# Mutating a nanobody against CpcD

The target is CpcD from Oscillatoria sp. FACHB-1407.

Target sequence: MGNFMTFEERLEESHKACSKVSIRQRGEKLSIRGTFPPRPGDGERYKSYEISTDKPANPVGLKMAAAIASETDNLLIRDKFEWGPYLKGKQKPPERVWK

Starting nanobody, numbered sequentially rather than by an antibody scheme: QVQLQESGGGLVQAGGSLRLSCTVSGRTSFFSLLGWFRQAAGKGREFVAAMGTSFSFTYHTDSVKGRFTISKDSAKNTMYLQMNSLKPEDTAVYYCAHNSDIADLLKPEEYDNWGQGTQVTVSS

Backbone model:
């Protein structure tokens, strides 16, 4: 390697500490992927899901996506993950302003 | 649907400190960002700092890095901007802003909800 990390190398490094999720590049945006409890109406088993972060595939966007992944990983580890705050759409009531 | 209210602006001497507050009401998502922007007379709105509402992320523009610190108190639904070592160049109306779908945190047009602004004036 040269003196600088590539974006791809930064991406791989950004989720190394995560045990349940990883970061994926999808075009110009970043997503997180992992095994989650089922979404409402999607059965009872944990399933593989990919969640768009809407953050751009660039250094600042990766920093944001990494923080999202870290918090999501922590919620999964502690068995505290809930879909509500992650779901977008007008048919669900919003969560509280802060958790 | 999110409502924002700034406070804490005022007149301060160069080298002094102020703490701005932004009280947030309404509902956010896990992906929401809160930001501080400022607008000097005759200029556009300039990004200052931003943070995640539900994840541990902060970002400061280079010109304020080390002098300004964004933070929050989730129990009070309030974001803060601690401004230290103030310079006359920091004189502006400061705004807090929010959106849940922000891709580029630096662009004011990506923020849908804005406070009314609070004036900060730094005298030499």
């Amino acid at each position: 390697m040269g003196n600088f990390m590539t974006f791809e190398e930064r991406l791989e490094e950004s989720h190394k500490a995560c045990s349940k999720v990883s970061i994926r590049q999808r075009g110009e945006k970043l997503s997180i992927r992992g095994t989650f409890p089922p979404r409402p109406g999607d059965g009872e088993r944990y399933k593989s899901y990919e969640i768009s972060t809407d953050k751009p595939a660039n250094p600042v966007g990766l920093k944001m996506a990494a923080a999202i992944a870290s918090e999501t990983d922590n919620l999964l580890i502690r068995d505290k993950f809930e879909w509500g705050p992650y779901l977008k759409g007008k048919q669900k009531p919003p969560e509280r302003v802060w958790k | 649907q999110v409502q924002l209210q700034e406070s804490g602006g005022g007149l301060v001497q160069a080298g002094g400190s102020l703490r701005l507050s932004c009280t947030v009401s309404g509902r956010t998502s896990f992906f929401s960002l809160l930001g501080w922007f400022r607008q000097a007379a005759g200029k556009g709105r300039e990004f200052v700092a931003a943070m995640g509402t539900s994840f541990s992320f902060t970002y400061h523009t280079d010109s304020v890095k080390g002098r300004f610190t964004i933070s929050k108190d989730s129990a009070k639904n309030t974001m803060y901007l601690q401004m230290n070592s103030l310079k006359p160049e920091d004189t502006a109306v400061y705004y807090c802003a929010h959106n849940s779908d922000i891709a580029d945190l630096l662009k004011p047009e990506e923020y849908d909800n804005w406070g009314q602004g609070t004036q900060v004036t730094v005298s030499s």

Every structure and outcome here is a computed prediction, untested by experiment.

## Round 1: F57L/T58I

What happens when the binder's CDR2 takes leucine at 57 and isoleucine at 58?

Result: The pair comes out far behind in the prediction, and the starting design remains the template for further mutation. Binder F57 rests against target K63 and M64, while T58 has no lasting contact. The variant cannot be placed reliably. Leucine may cover this helical patch less well than a ring, but the two mutations are not separated.

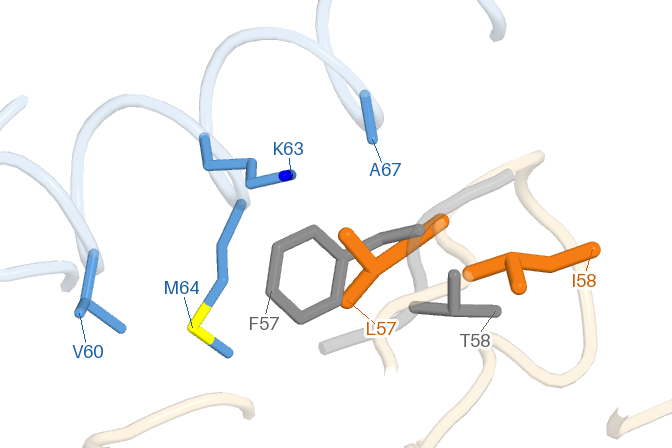
F57L/T58I near target V60, K63, M64 and A67, with old side chains gray, new ones orange and target residues blue. Here and below, any dashes link polar atoms that lie close in one sampled model; the text counts only contacts that most of the models share.

## Round 2: I102F

How does an aromatic ring fare in place of isoleucine in CDR3?

Result: I102F underperforms in silico and is dropped. The backbone hydrogen bond to target K55 survives, and binder F55 gains contact with target E71. However, binder F30 loses its backbone bond to target P85, and binder F31 leaves target T53. The added bulk may disturb how CDR1 sits.

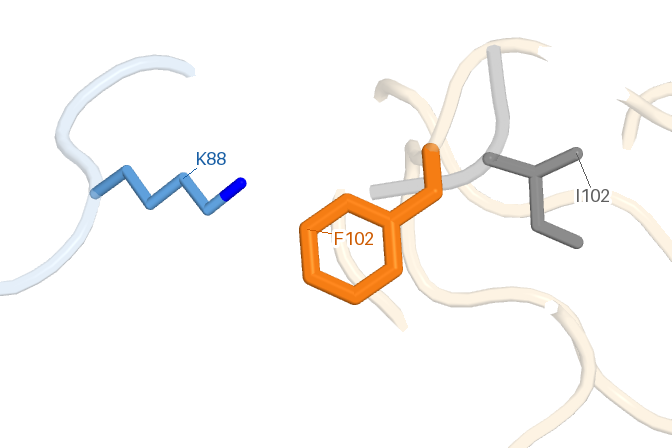
I102F beside target K88.

## Round 3: L105E

What does a negative charge do at CDR3 position 105?

Result: L105E brings a large predicted loss. Binder L105 lies against target M64, whereas the glutamate variant finds no convincing fit. A carboxylate is costly to strip of water, and methionine probably offers little in return.

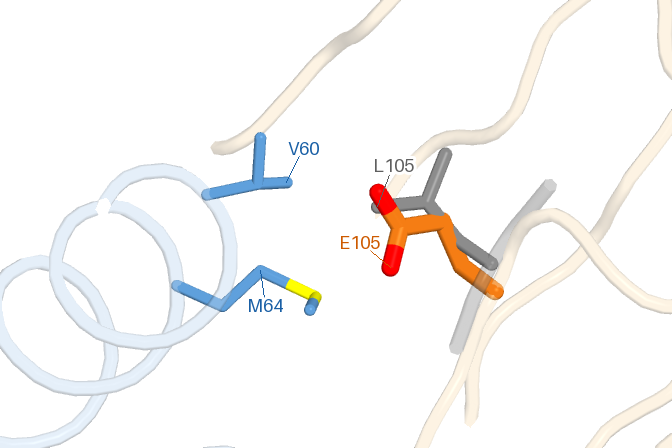
L105E with target V60 and M64.

## Round 4: A103L

What if the small alanine at 103 in CDR3 becomes leucine?

Result: A103L comes out ahead in the prediction and becomes the template. Alanine only grazes the target, while leucine packs against target K29 and P56, so longer reach plausibly helps. The backbone bond to target K55 passes from binder I102 to S100. Binder F55 gains contact with target M64 as L105 loses it, and binder Y59 leaves target V60.

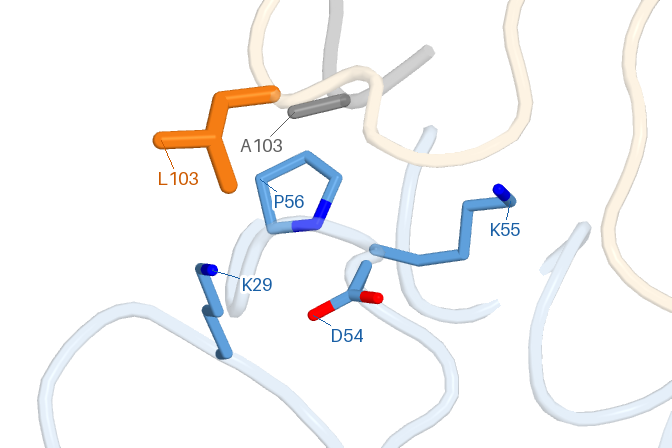
A103L among target K29, D54, K55 and P56.

## Round 5: S56D/F57E

How does CDR2 respond to two acidic side chains?

Result: S56D/F57E is predicted to impair binding severely. In the template, binder S56 skims target A67, and binder F57 covers target V60, K63 and M64. No dependable binding mode remains. Charging a largely nonpolar contact is a likely cause, though either mutation could contribute.

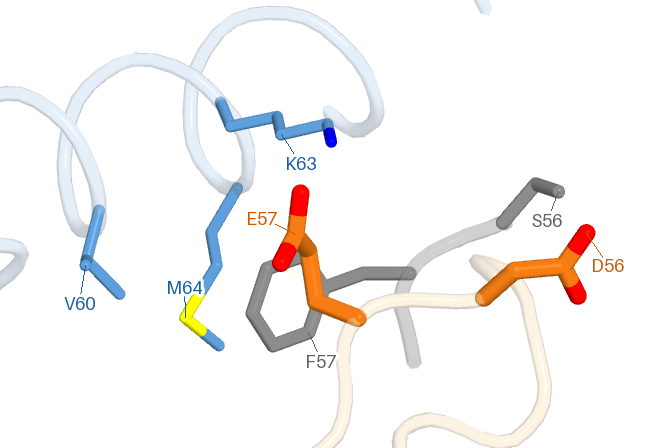
S56D/F57E near target V60, K63 and M64.

## Round 6: S100G

What follows from removing the serine side chain at CDR3 position 100?

Result: S100G underperforms badly in silico. The backbone hydrogen bond to target K55 disappears, the binder shifts, and glycine merely brushes target K88. Glycine has the same backbone bonding groups, so its flexibility may be what disrupts the arrangement.

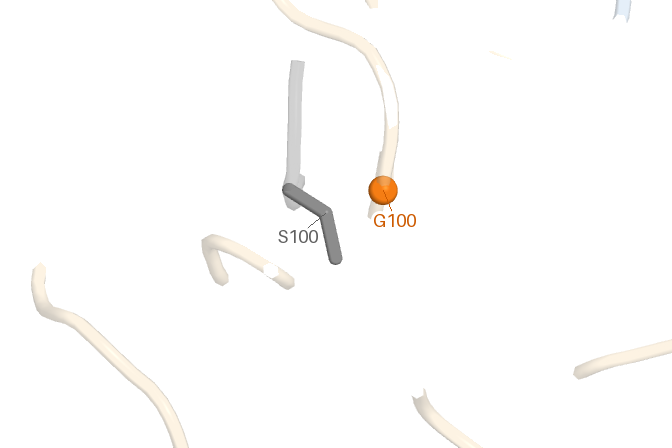
S100G, with no target residue close enough to draw.

## Round 7: L33G

And if glycine replaces leucine at 33 in CDR1?

Result: The predicted loss is large. Binder L33 sits against target M64, and without it the complex has no well-defined arrangement. Lost hydrophobic contact, a looser loop or both could be responsible.

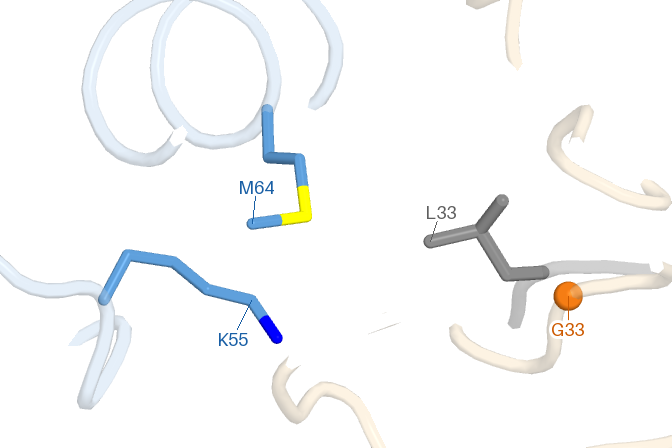
L33G beside target K55 and M64.

## Round 8: D101F

What comes of exchanging CDR3's aspartate 101 for phenylalanine?

Result: D101F falls behind in the prediction. Binder D101 touches target D54 despite their like charges. Phenylalanine removes that repulsion, keeps the contact and also reaches target K90. These changes look favorable and do not explain the loss.

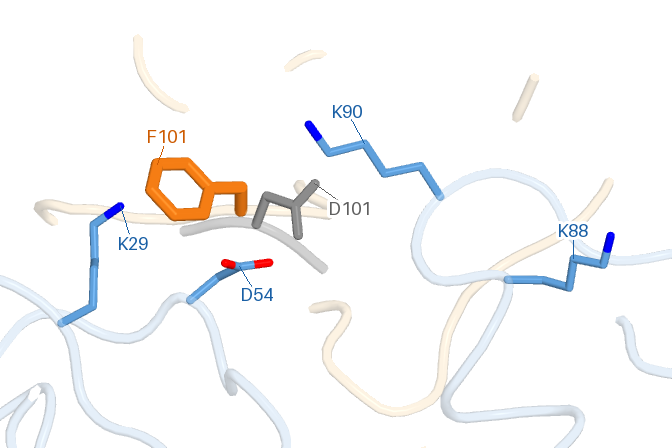
D101F with target K29, D54, K88 and K90.

## Round 9: I102W

How does tryptophan, the largest side chain, fare at CDR3 position 102?

Result: I102W is predicted to weaken binding greatly. Binder I102 only lightly touches target D54, K55 and P56, yet the variant cannot be docked with confidence. Together with I102F, this suggests limited room for large rings.

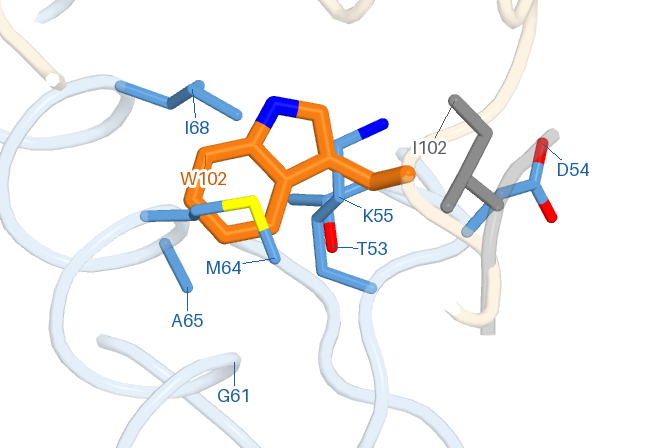
I102W laid onto the earlier design's pose, near target T53, D54, K55, M64 and I68.

## Round 10: Y59F/I102P

What if CDR2 loses a hydroxyl while CDR3 takes a proline?

Result: The combination gives a predicted loss, so the A103L design stays the template. Neither ring at binder position 59 holds a steady contact, and P102 grazes the same target loop as isoleucine. Binder S100, however, loses its backbone bond to target K55. Proline may reshape CDR3, although its effect is not isolated.

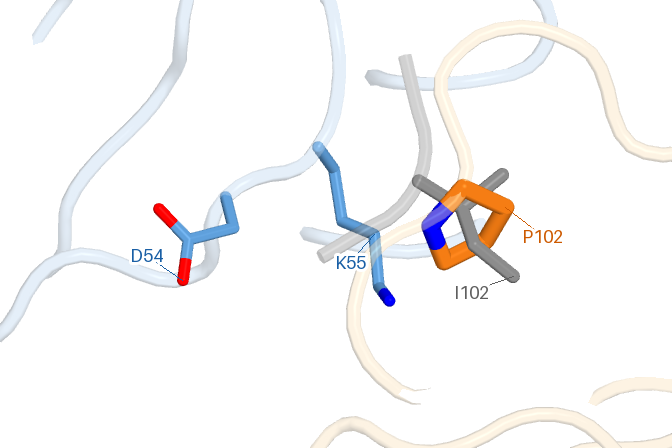
I102P beside target D54 and K55.

## Round 11: F31L/S100L

What do leucines do at 31 in CDR1 and 100 in CDR3?

Result: This variant trails far behind in silico. Binder F31 nestles among target I51, T53, I68 and Y86, and the backbones of both original residues bond to target K55. With the leucines, no reliable complex emerges. A poorly filled pocket or an altered CDR3 could each account for that.

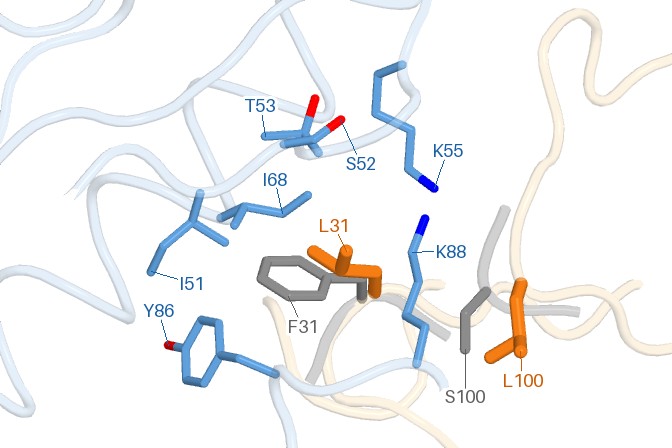
F31L/S100L among target I51, T53, K55, I68 and Y86.

## Round 12: T28L

How does a nonpolar leucine compare with threonine at CDR1 position 28?

Result: T28L is predicted to improve binding and joins the template. Threonine has no stable contact at this stage, while leucine brushes target E95 and V97. In the binder's framework, S74 gains a hydrogen bond to the backbone of target K99, and N77 gains one to target W98. The benefit may be indirect, through better seating of the target's C-terminal stretch.

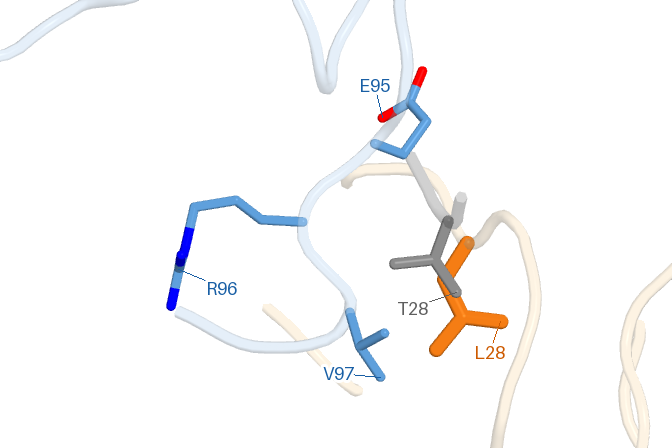
T28L near target E95, R96 and V97.

## Round 13: S54G

What is the effect of glycine at 54 in CDR2?

Result: S54G produces a large predicted loss. Both serine and glycine touch the target only faintly, around E71 and K99. Binder R27 picks up target P93, while binder F30 loses target L75. Such modest changes hardly explain the size of the loss, though added loop flexibility might.

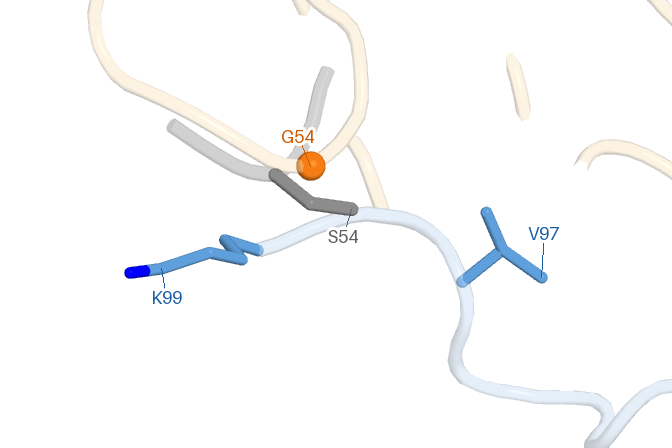
S54G with target V97 and K99.

## Round 14: D101N/L105F

What if CDR3 gives up a charge at 101 and takes a ring at 105?

Result: The pair underperforms by a wide margin in silico. In this template, binder D101 forms a salt bridge with target K29, which neutral asparagine cannot keep. Binder F105 retains target V60 and adds M64, but three binder contacts vanish: F30 with target L75, F55 with target K55, and S74 with target K99. The missing salt bridge may matter, but neither mutation is tested alone.

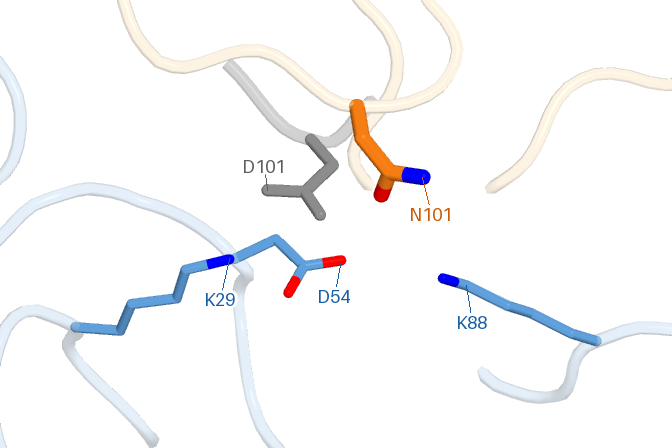
D101N near target K29, D54 and K88.

## Round 15: R27E/L103D

How do acids fare at 27 in CDR1 and 103 in CDR3?

Result: R27E/L103D yields a predicted gain, and both mutations enter the template. Binder R27 only skims target K92, P93 and P94, whereas E27 forms a salt bridge with target K88. Binder D103 trades leucine's packing on target K29 and P56 for a salt bridge with K29.

The binder shifts, bringing its S29 against target K88 and its F31 against target K90, while its V24, L34 and T53 release target W98. Pairing acids with lysines plausibly helps, though the credit cannot be divided. At 103, leucine and aspartate may be two ways of engaging one lysine, through its hydrocarbon stem or its charged tip.

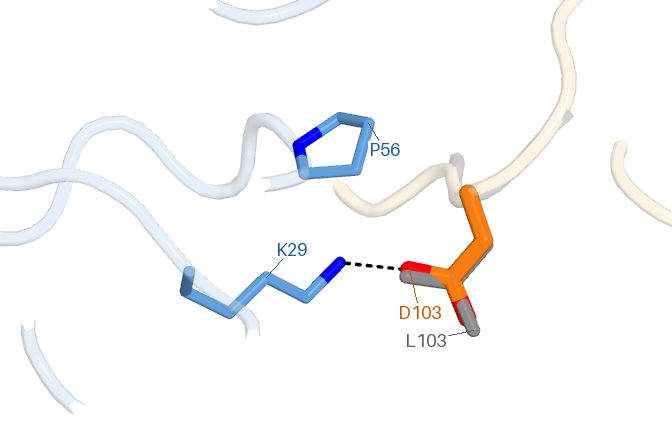
L103D beside target K29 and P56.

## Round 16: S29I

What happens when isoleucine replaces serine 29 in CDR1?

Result: S29I lands far behind in the prediction. Binder S29 lies against target K88, and the variant has no trustworthy placement. A branched, nonpolar side chain may crowd the lysine that pairs with binder E27.

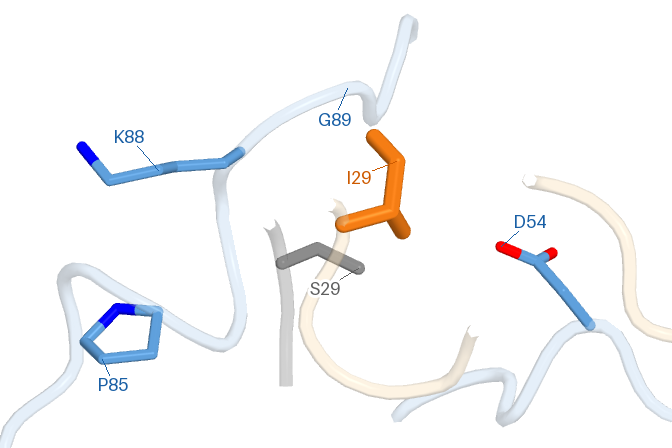
S29I laid onto the earlier design's pose, near target D54, P85, K88 and G89.

## Round 17: F30G

What does swapping phenylalanine for glycine do at CDR1 position 30?

Result: F30G sharply impairs predicted binding and is discarded. Binder F30 contacts target I68, E71, L75, P85 and Y86, and shares a backbone hydrogen bond with P85. The glycine variant finds no clear fit, suggesting that the ring acts as an anchor.

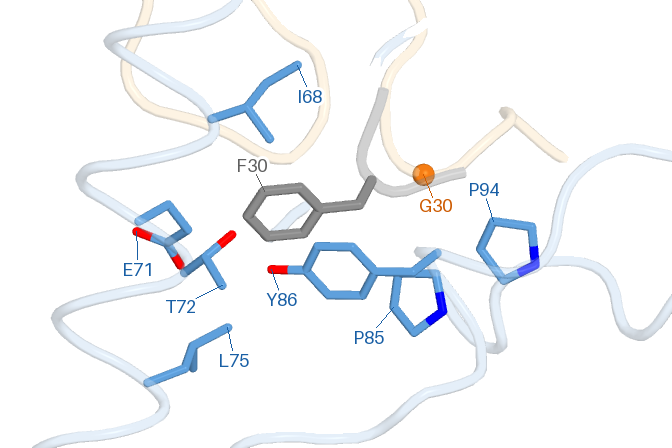
F30G among target I68, E71, L75, P85 and Y86.

## What does this target want from a binder?

The best design carries R27E/T28L/A103D relative to the start and comes out far ahead of it in the prediction, with a confidently modelled interface.

Final sequence: QVQLQESGGGLVQAGGSLRLSCTVSGELSFFSLLGWFRQAAGKGREFVAAMGTSFSFTYHTDSVKGRFTISKDSAKNTMYLQMNSLKPEDTAVYYCAHNSDIDDLLKPEEYDNWGQGTQVTVSS

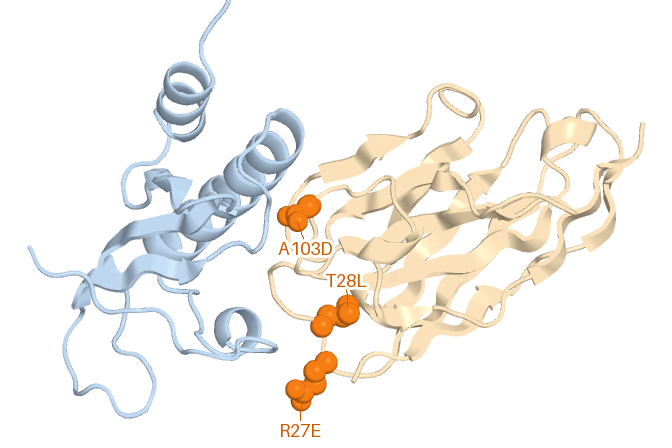
The final complex, with the target pale blue, the binder pale orange and side chains that differ from the start as orange spheres.

The predictions favor an aromatic, hydrophobic core. Binder F30 and F31 pack around target I68 and Y86, while binder L33, F55, F57 and L105 cover the target helix from V60 to I68, with M64 a shared partner.

Around that core, they favor acids facing lysines: binder E27 with target K88, and binder D101 and D103 with target K29. Leucine is preferred to threonine at binder position 28. Binder S100 and I102 supply backbone hydrogen bonds to target K55 and D54, respectively.

The predictions argue against glycine at binder positions 30, 33, 54 and 100, large rings at 102, phenylalanine at 101, isoleucine at 29 and glutamate at 105. Replacing binder F31 or F57 also looks unfavorable, though that evidence comes only from paired mutations. Overall, they favor keeping the core's rings and placing negative charge at the rim, within reach of a target lysine and away from the nonpolar helix face.